# Editing a nanobody against a DUF3572 protein

The nanobody covers a surface of helices and loops, mixing hydrophobic and acidic side chains, on a DUF3572 domain-containing protein from Hyphomicrobiales. All structures and outcomes here are computed predictions, not measurements.

Target: MPIKDRSSDRTPARVRAAADQLAITALSFLARDPERIGRFLADTGIGPGDLRSAASQSGFGAGVLAFLLSDESLLLEFTANEGFRPEDVSRAQDVLNPPFDPDAPAQREF

Starting binder: EVQLVESGGGLVQAGGSLRLFCAASGFLFSISYMAWLRQAPGKRREWVATINSSGNTGYADSVKDRFTISRDNAKNTVSLQMNSLKPEDTAIYFCARVFNPPAGGEGWRVKYWGQGTQVTVSS

Here is the predicted structure of the unmutated complex.
């Protein structure tokens, strides 16, 4: 029997779990500041009373990371405060949000 | 100031090849998603190719296997290698910084545009 690879940092499930955890950390960071969480909710169209149900939906974590990545000064503050590099955030988003597929039936607007 | 400057366009015969370049400045290139779009005369702009921050790519069906998008984070450049060119590929080609909107958003959007470079493919 070949020896099973025990390097759990690289399994697809563990990579996804780490990205999900980073998204949770990012949401907590935004929630510490009413203006930041308010901007996130406004940009996404989520009402404050709908946040809990939105947070349980697939894709929510990728949306939180996308919000940070769209505001470079906020991203740099988050990463400095939480001990990440900006590339850690973008890699987590790449895990949670697959590359654009221009062959999809509905063309996306620019 | 954000700048996206395309180069490498020109006139080429059908079946030929051309390589476009885009020099980027004024933003964090290494975390950015980048794309090439094009606009043929009398047509709307269309997506050609995308590349995410990790180097993963996507292509329009009409250019798949003929075009290759690549990036060099050390030089802040995006390239588009275009092979087996057809007259239908004639267009102004634009480099763009793109993003996927936050949760609930639809599709990819352009954050910054380049000014474009003309590619003309003759029969």
């Amino acid at each position: 029997m070949p020896i099973k690879d025990r390097s759990s940092d690289r399994t697809p499930a563990r990579v996804r779990a780490a990205a999900d955890q980073l998204a949770i950390t990012a949401l907590s960071f935004l929630a510490r500041d009413p203006e930041r969480i308010g901007r996130f909710l406004a940009d996404t169209g989520i009402g404050p009373g709908d946040l809990r149900s939105a947070a349980s939906q697939s894709g929510f974590g990728a949306g939180v990371l996308a919000f940070l990545l769209s505001d470079e000064s906020l991203l740099l503050e988050f990463t400095a405060n939480e001990g990440f590099r900006p590339e850690d955030v973008s890699r987590a988003q790449d895990v949670l949000n697959p590359p654009f597929d221009p062959d999809a039936p509905a063309q996306r607007e620019f | 100031e954000v700048q996206l400057v395309e180069s490498g366009g020109g006139l080429v015969q059908a079946g030929g090849s051309l390589r476009l370049f885009c020099a980027a400045s004024g933003f964090l290139f290494s975390i950015s998603y980048m794309a090439w779009l094009r606009q043929a005369p009398g047509k709307r702009r269309e997506w050609v190719a995308t590349i995410n921050s990790s180097g993963n790519t996507g292509y329009a069906d009409s250019v798949k296997d003929r075009f290759t998008i690549s990036r060099d984070n050390a030089k802040n450049t995006v390239s588009l290698q275009m092979n087996s060119l057809k007259p239908e590929d004639t267009a102004i080609y634009f480099c763009a910084r793109v993003f996927n909107p936050p949760a609930g958003g639809e599709g990819w959007r352009v954050k910054y545009w380049g000014q474009g470079t003309q590619v003309t493919v003759s029969s």

Numbering runs sequentially along each chain, without an antibody scheme. Each trial edits the current lead, the best design so far.

## Trial 1: p.Pro101Phe

Problem. Binder Pro101 in CDR3 grazes target Ala66. Does p.Pro101Phe push predicted affinity up or down?

Solution. Far up, and the edit is kept. The ring lies against target Ala66 and Phe67. Covering this hydrophobic patch may help, as may removing proline's backbone constraint.

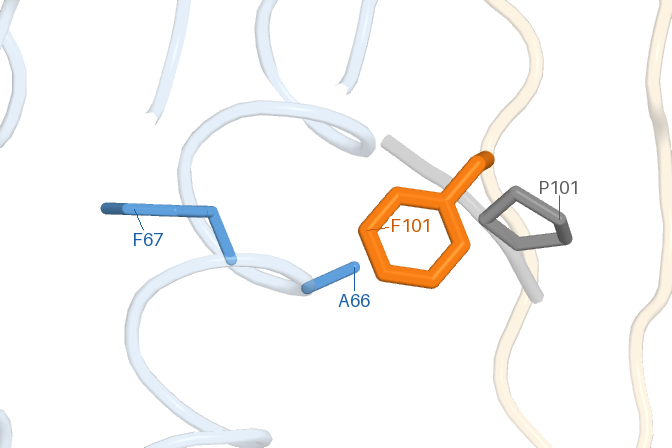
The p.Pro101Phe edit, old side chain gray and new orange, with target Ala66 and Phe67 in blue. Throughout, dashed lines are the polar contacts of just the one model drawn; a bond that most other predictions lack is treated as absent in the text.

## Trial 2: p.Asn52Glu

Problem. Binder Asn52 in CDR2 rests against target Asp94. With p.Asn52Glu, how would the binder fare?

Solution. Likely far worse than the current lead. Glutamate puts negative charge beside target Asp94, and binder Tyr33 and Ser54 lose hydrogen bonds there, suggesting repulsion.

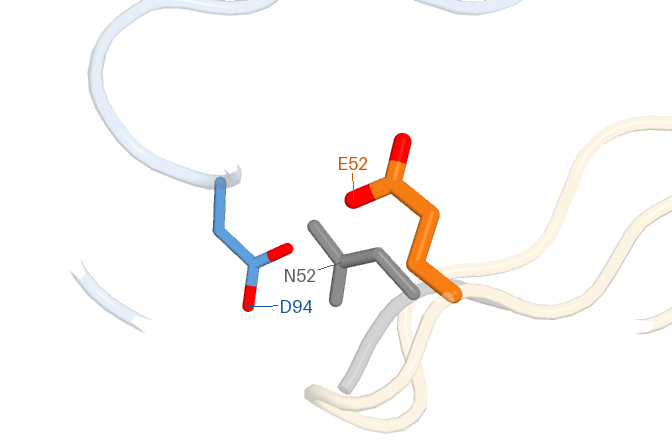
The p.Asn52Glu edit with target Asp94.

## Trial 3: p.Phe101Arg

Problem. Binder Phe101 contacts target Ala66 and Phe67. Does p.Phe101Arg lose or gain predicted affinity?

Solution. Neither, so phenylalanine stays. Arginine finds no lasting partner, and the binder shifts, trading contacts elsewhere. Perhaps the earlier gain owes more to removing proline than to adding a ring.

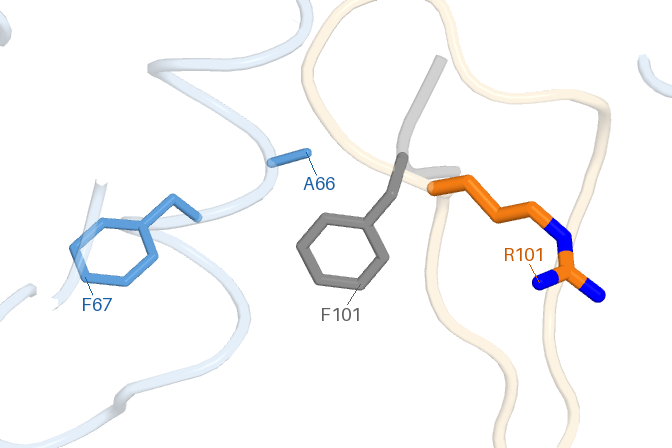
The p.Phe101Arg edit with target Ala66 and Phe67.

## Trial 4: p.Trp108Ile

Problem. Binder Trp108 in CDR3 brushes target Asn97, Phe100 and Gln107. After p.Trp108Ile, is modelled binding more or less avid?

Solution. Less avid. Isoleucine meets target Phe100, but the binder moves and its Tyr33 loses hydrogen bonds. Tryptophan's bulk may support the loop's shape.

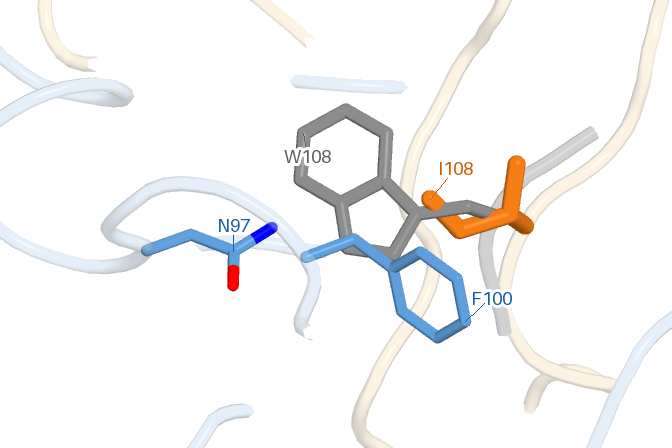
The p.Trp108Ile edit with target Asn97 and Phe100.

## Trial 5: p.Arg109Lys

Problem. Binder Arg109 in CDR3 leans on target Phe110. Does predicted binding get worse or better with p.Arg109Lys?

Solution. Better, and the edit carries forward. Lysine retains the charge and the contact, while binder Pro102 gains target Pro98. The slimmer side chain may let the loop settle.

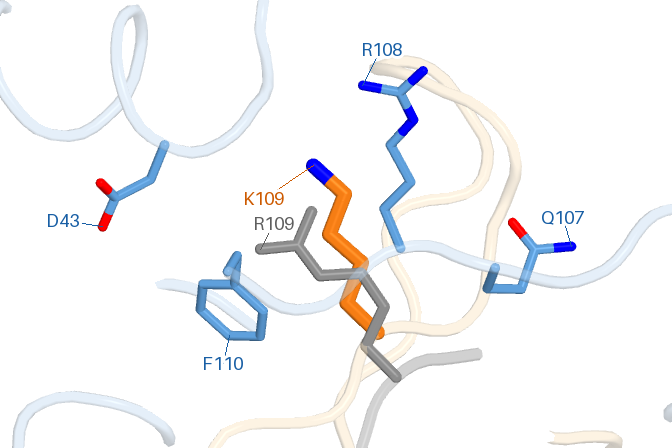
The p.Arg109Lys edit with target Asp43, Gln107, Arg108 and Phe110.

## Trial 6: p.Gly58Tyr

Problem. Binder Gly58 in CDR2 scarcely reaches target Phe100. Is p.Gly58Tyr predicted to be affinity-enhancing, affinity-reducing or neutral?

Solution. Strongly affinity-reducing in the model. Tyrosine contacts target Pro99 and Phe100, but binder Phe101 loses target Gly63 and Phe67. Added bulk here may unseat CDR3.

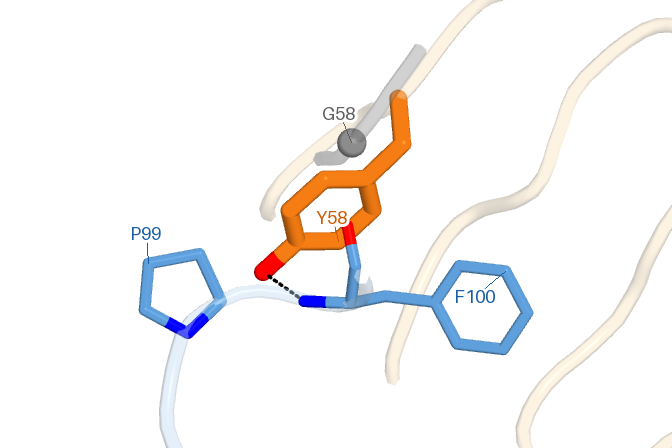
The p.Gly58Tyr edit with target Pro99 and Phe100.

## Trial 7: p.Arg97Asp

Problem. Binder Arg97 in CDR3 forms a salt bridge with target Glu72 and hydrogen-bonds to target Leu69's backbone. Does p.Arg97Asp push computed affinity up or down?

Solution. Far down. The binder can no longer be placed reliably. Reversing the charge plausibly turns attraction into repulsion.

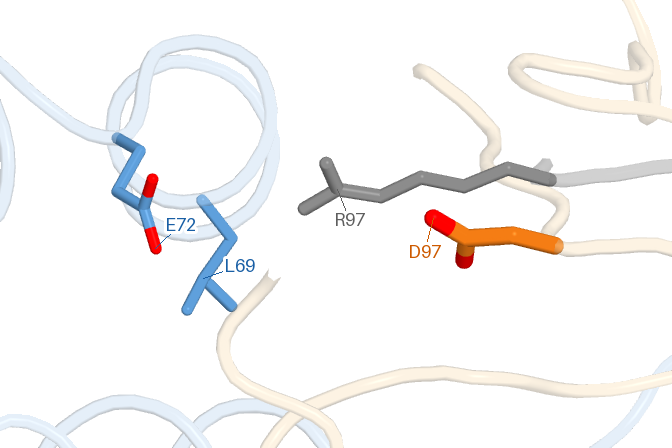
The p.Arg97Asp edit with target Leu69 and Glu72.

## Trial 8: p.Leu28Ile

Problem. Binder Leu28 in CDR1 touches target Glu72 and hydrogen-bonds to it through the backbone. How would p.Leu28Ile fare against the current lead?

Solution. Likely better, and it is kept. Isoleucine makes the same contacts, so they do not explain the gain.

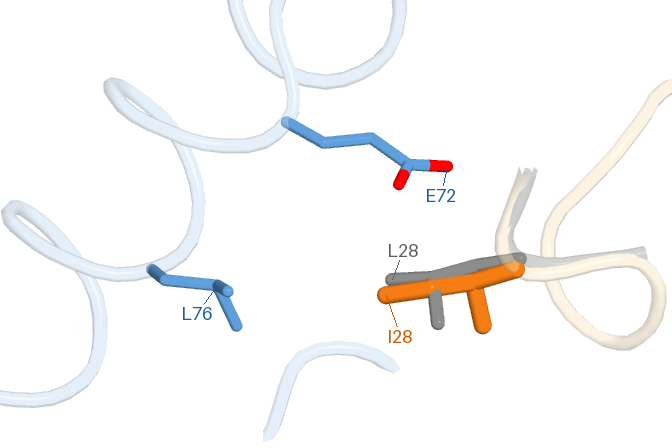
The p.Leu28Ile edit with target Glu72 and Leu76.

## Trial 9: p.Ser53Met

Problem. Binder Ser53 in CDR2 hydrogen-bonds to target Asp94. Does p.Ser53Met lose or gain expected affinity?

Solution. Neither, so serine stays. Methionine lies along target Glu87, Ser90 and Arg91, perhaps offsetting the lost hydrogen bond.

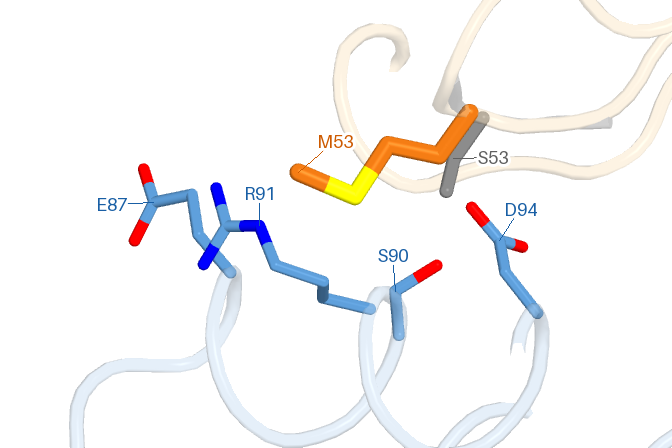
The p.Ser53Met edit with target Glu87, Ser90, Arg91 and Asp94.

## Trial 10: p.Trp108Arg

Problem. Binder Trp108 now rests on target Phe100. After p.Trp108Arg, is predicted binding more or less avid?

Solution. Far less avid. Arginine holds no stable contact, the binder shifts, and its Tyr33 loses a hydrogen bond to target Asp94. A flexible, charged chain seems a poor substitute for the ring.

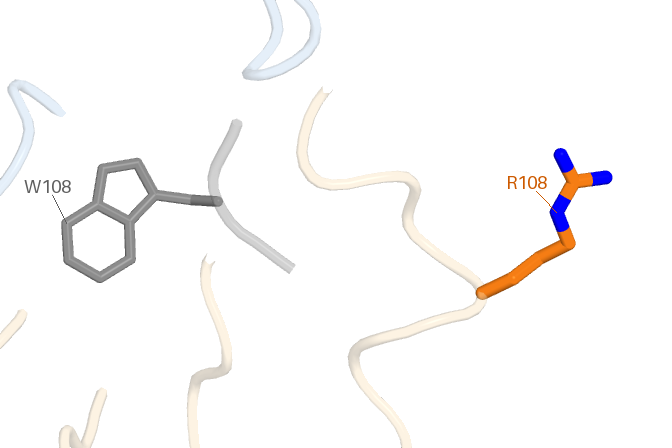
The p.Trp108Arg edit, with the old binder overlaid on the new pose and no target residue near enough to draw.

## Trial 11: p.Tyr33Trp

Problem. Binder Tyr33 in CDR1 touches target Gln93 and hydrogen-bonds to target Asp94 and Asn97. Does modelled binding get worse or better with p.Tyr33Trp?

Solution. Far worse, most likely. Tryptophan touches the same residues but lacks the hydrogen bonds to target Asn97 and the Asp94 backbone. Tyrosine's hydroxyl probably matters.

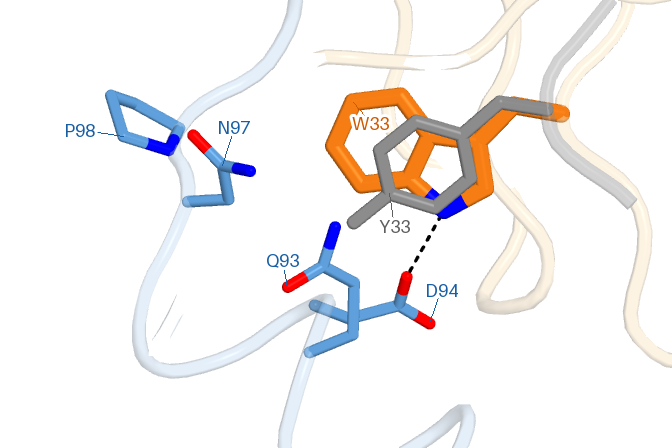
The p.Tyr33Trp edit with target Gln93, Asp94, Asn97 and Pro98.

## Trial 12: p.Ile28Thr

Problem. Binder Ile28 sits against target Glu72. Classify the predicted effect of p.Ile28Thr as affinity-enhancing, affinity-reducing or neutral.

Solution. Neutral, so isoleucine stays. Threonine keeps the backbone hydrogen bond and swaps packing for a side-chain hydrogen bond to target Glu72, apparently an even trade.

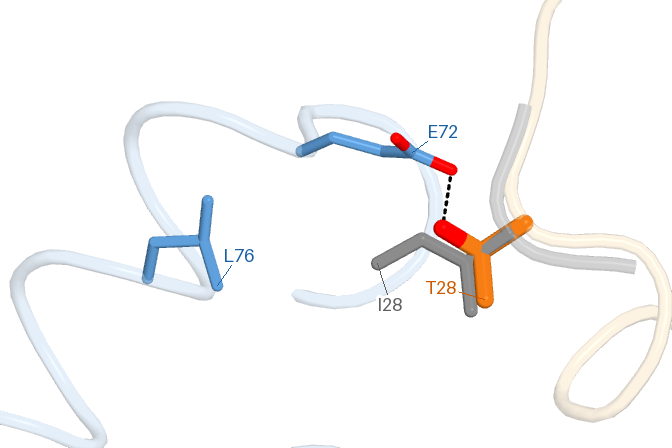
The p.Ile28Thr edit with target Glu72 and Leu76.

## Trial 13: p.Gly107Ser

Problem. Binder Gly107 in CDR3 skims target Arg108. Does p.Gly107Ser push predicted affinity up or down?

Solution. Down. Serine finds no consistent partner, and despite gains elsewhere, binder Phe99 loses target Ala66 and Leu69. The loop may need glycine's flexibility.

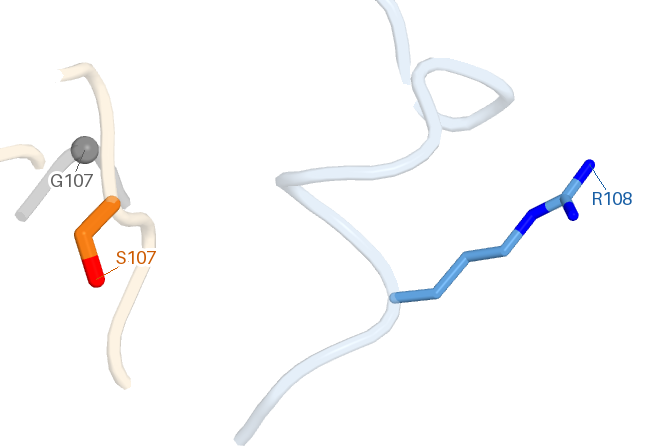
The p.Gly107Ser edit with target Arg108.

## Trial 14: p.Gly105Glu

Problem. The backbone of binder Gly105 in CDR3 hydrogen-bonds to target Arg108. Were the binder to carry p.Gly105Glu, how would it fare?

Solution. Likely far worse than the current lead. That bond disappears, glutamate only grazes target Thr44 and Gly45, and binder Phe99 and Phe101 lose helix contacts. Added bulk or charge may distort the loop.

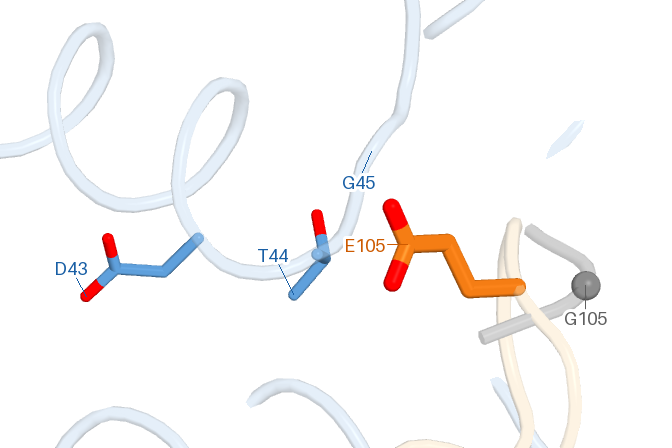
The p.Gly105Glu edit with target Asp43, Thr44 and Gly45.

## Trial 15: p.Trp108Ile

Problem. Binder Trp108 contacts target Phe100, and the current lead carries Lys109 and Ile28. In this setting, does p.Trp108Ile lose or gain affinity?

Solution. It loses predicted affinity. Isoleucine keeps that contact, but binder Tyr33 loses a hydrogen bond to target Asp94, again suggesting that tryptophan supports the wider interface.

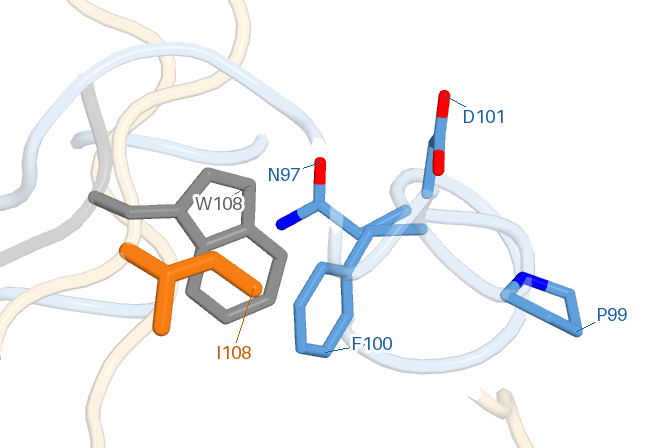
The p.Trp108Ile edit with target Asn97, Pro99, Phe100 and Asp101.

## Trial 16: p.Thr50Tyr

Problem. Binder Thr50 in CDR2 touches target Phe100. After p.Thr50Tyr, is computed binding more or less avid?

Solution. More avid, and the edit is kept. Tyrosine also meets target Phe100, probably offering that ring a broader surface. Binder Val110 gains a backbone hydrogen bond with target Phe110.

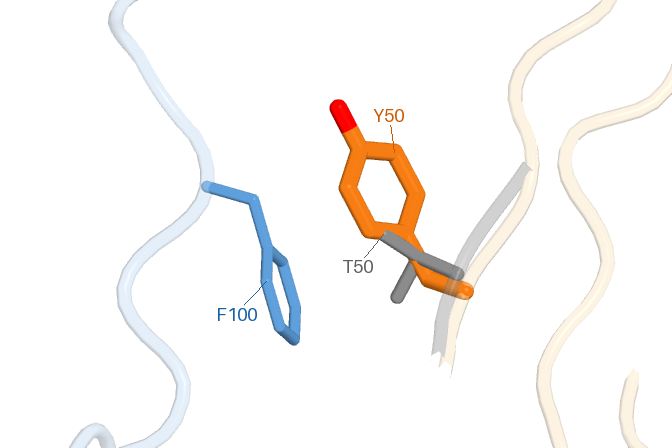
The p.Thr50Tyr edit with target Phe100.

## Trial 17: p.Gly104Asp

Problem. Binder Gly104 in CDR3 lightly touches target Thr44, Gly45, Ile46 and Gln57. Does predicted binding get worse or better with p.Gly104Asp?

Solution. Far worse. Aspartate brushes only target Thr44, binder Ala103 loses target Gln57, and binder Arg45 and Trp47 lose hydrogen bonds. This spot may lack room for a charged side chain.

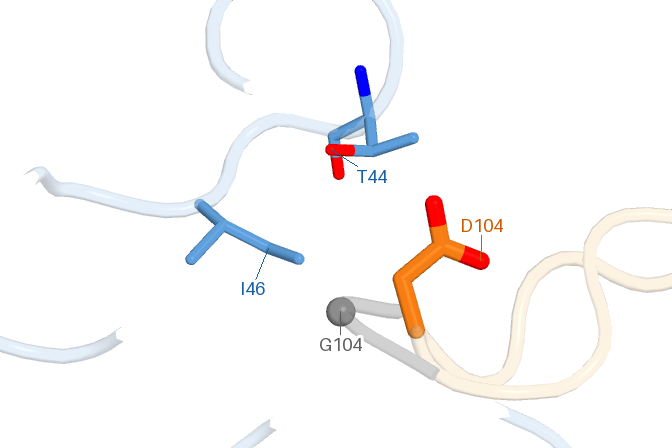
The p.Gly104Asp edit with target Thr44 and Ile46.

## Trial 18: p.Trp108Ile

Problem. Binder Trp108 now shares target Phe100 with binder Tyr50. Classify p.Trp108Ile as affinity-enhancing, affinity-reducing or neutral.

Solution. It is predicted to be strongly affinity-reducing. Isoleucine touches target Phe100 and its backbone bonds to target Gln107, but binder Trp47 trades hydrogen bonds to target Ala104 and Pro105 for Gln107. Losing the ring may rearrange this target loop.

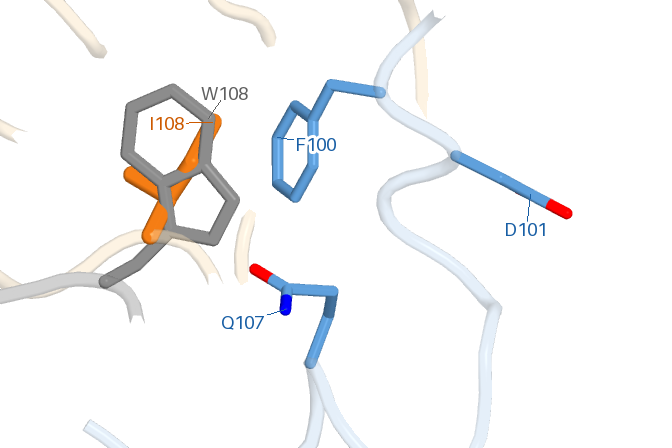
The p.Trp108Ile edit with target Phe100, Asp101 and Gln107.

## Trial 19: p.Ile28Leu

Problem. Binder Ile28 still touches target Glu72 and bonds to it through the backbone. Does p.Ile28Leu push predicted affinity up or down?

Solution. Neither direction, it seems, so isoleucine stays. The contacts are unchanged, and isoleucine's earlier advantage may depend on context or reflect uncertainty in the prediction.

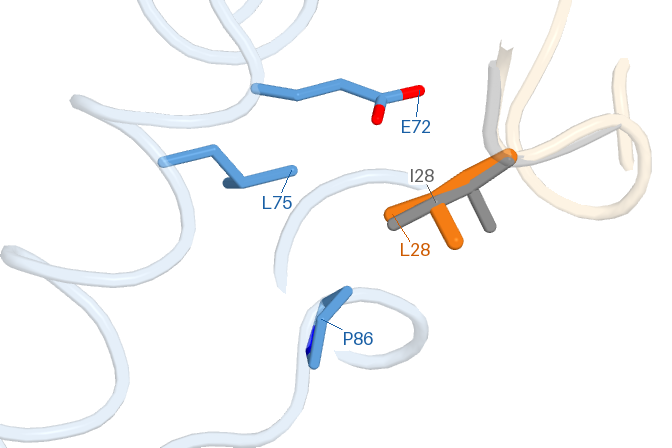
The p.Ile28Leu edit with target Glu72, Leu75 and Pro86.

## The final design

The best design combines p.Pro101Phe, p.Arg109Lys, p.Leu28Ile and p.Thr50Tyr. It ranks far above the start, with a confidently predicted interface.

Final binder: EVQLVESGGGLVQAGGSLRLFCAASGFIFSISYMAWLRQAPGKRREWVAYINSSGNTGYADSVKDRFTISRDNAKNTVSLQMNSLKPEDTAIYFCARVFNFPAGGEGWKVKYWGQGTQVTVSS

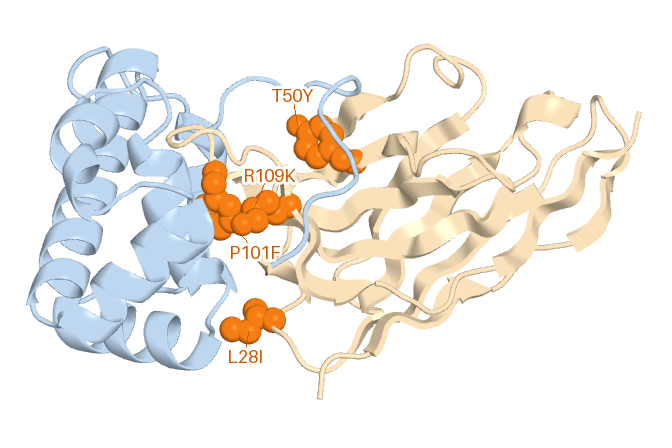
The final complex, target pale blue and binder pale orange, with side chains that differ from the start as orange spheres.

## What this target wants from a binder

The predictions favor complementary partners for the target's acids: positive binder Arg97 for target Glu72, and the hydroxyls of binder Tyr33 and Ser54 for target Asp94. They also favor aromatic binder Tyr50 and Trp108 around target Phe100, and binder Lys109 against target Phe110. Binder Phe101 covers target Ala66 and Phe67, although arginine ranks similarly there. Binder positions 28 and 53 tolerate some variety.

In the binder, the predictions argue against acids at 52 and 97, proline at 101, tryptophan at 33, and isoleucine or arginine at 108. Glycine outranks the replacement tried at each of 58, 104, 105 and 107, so a position with little direct contact is not necessarily free to change.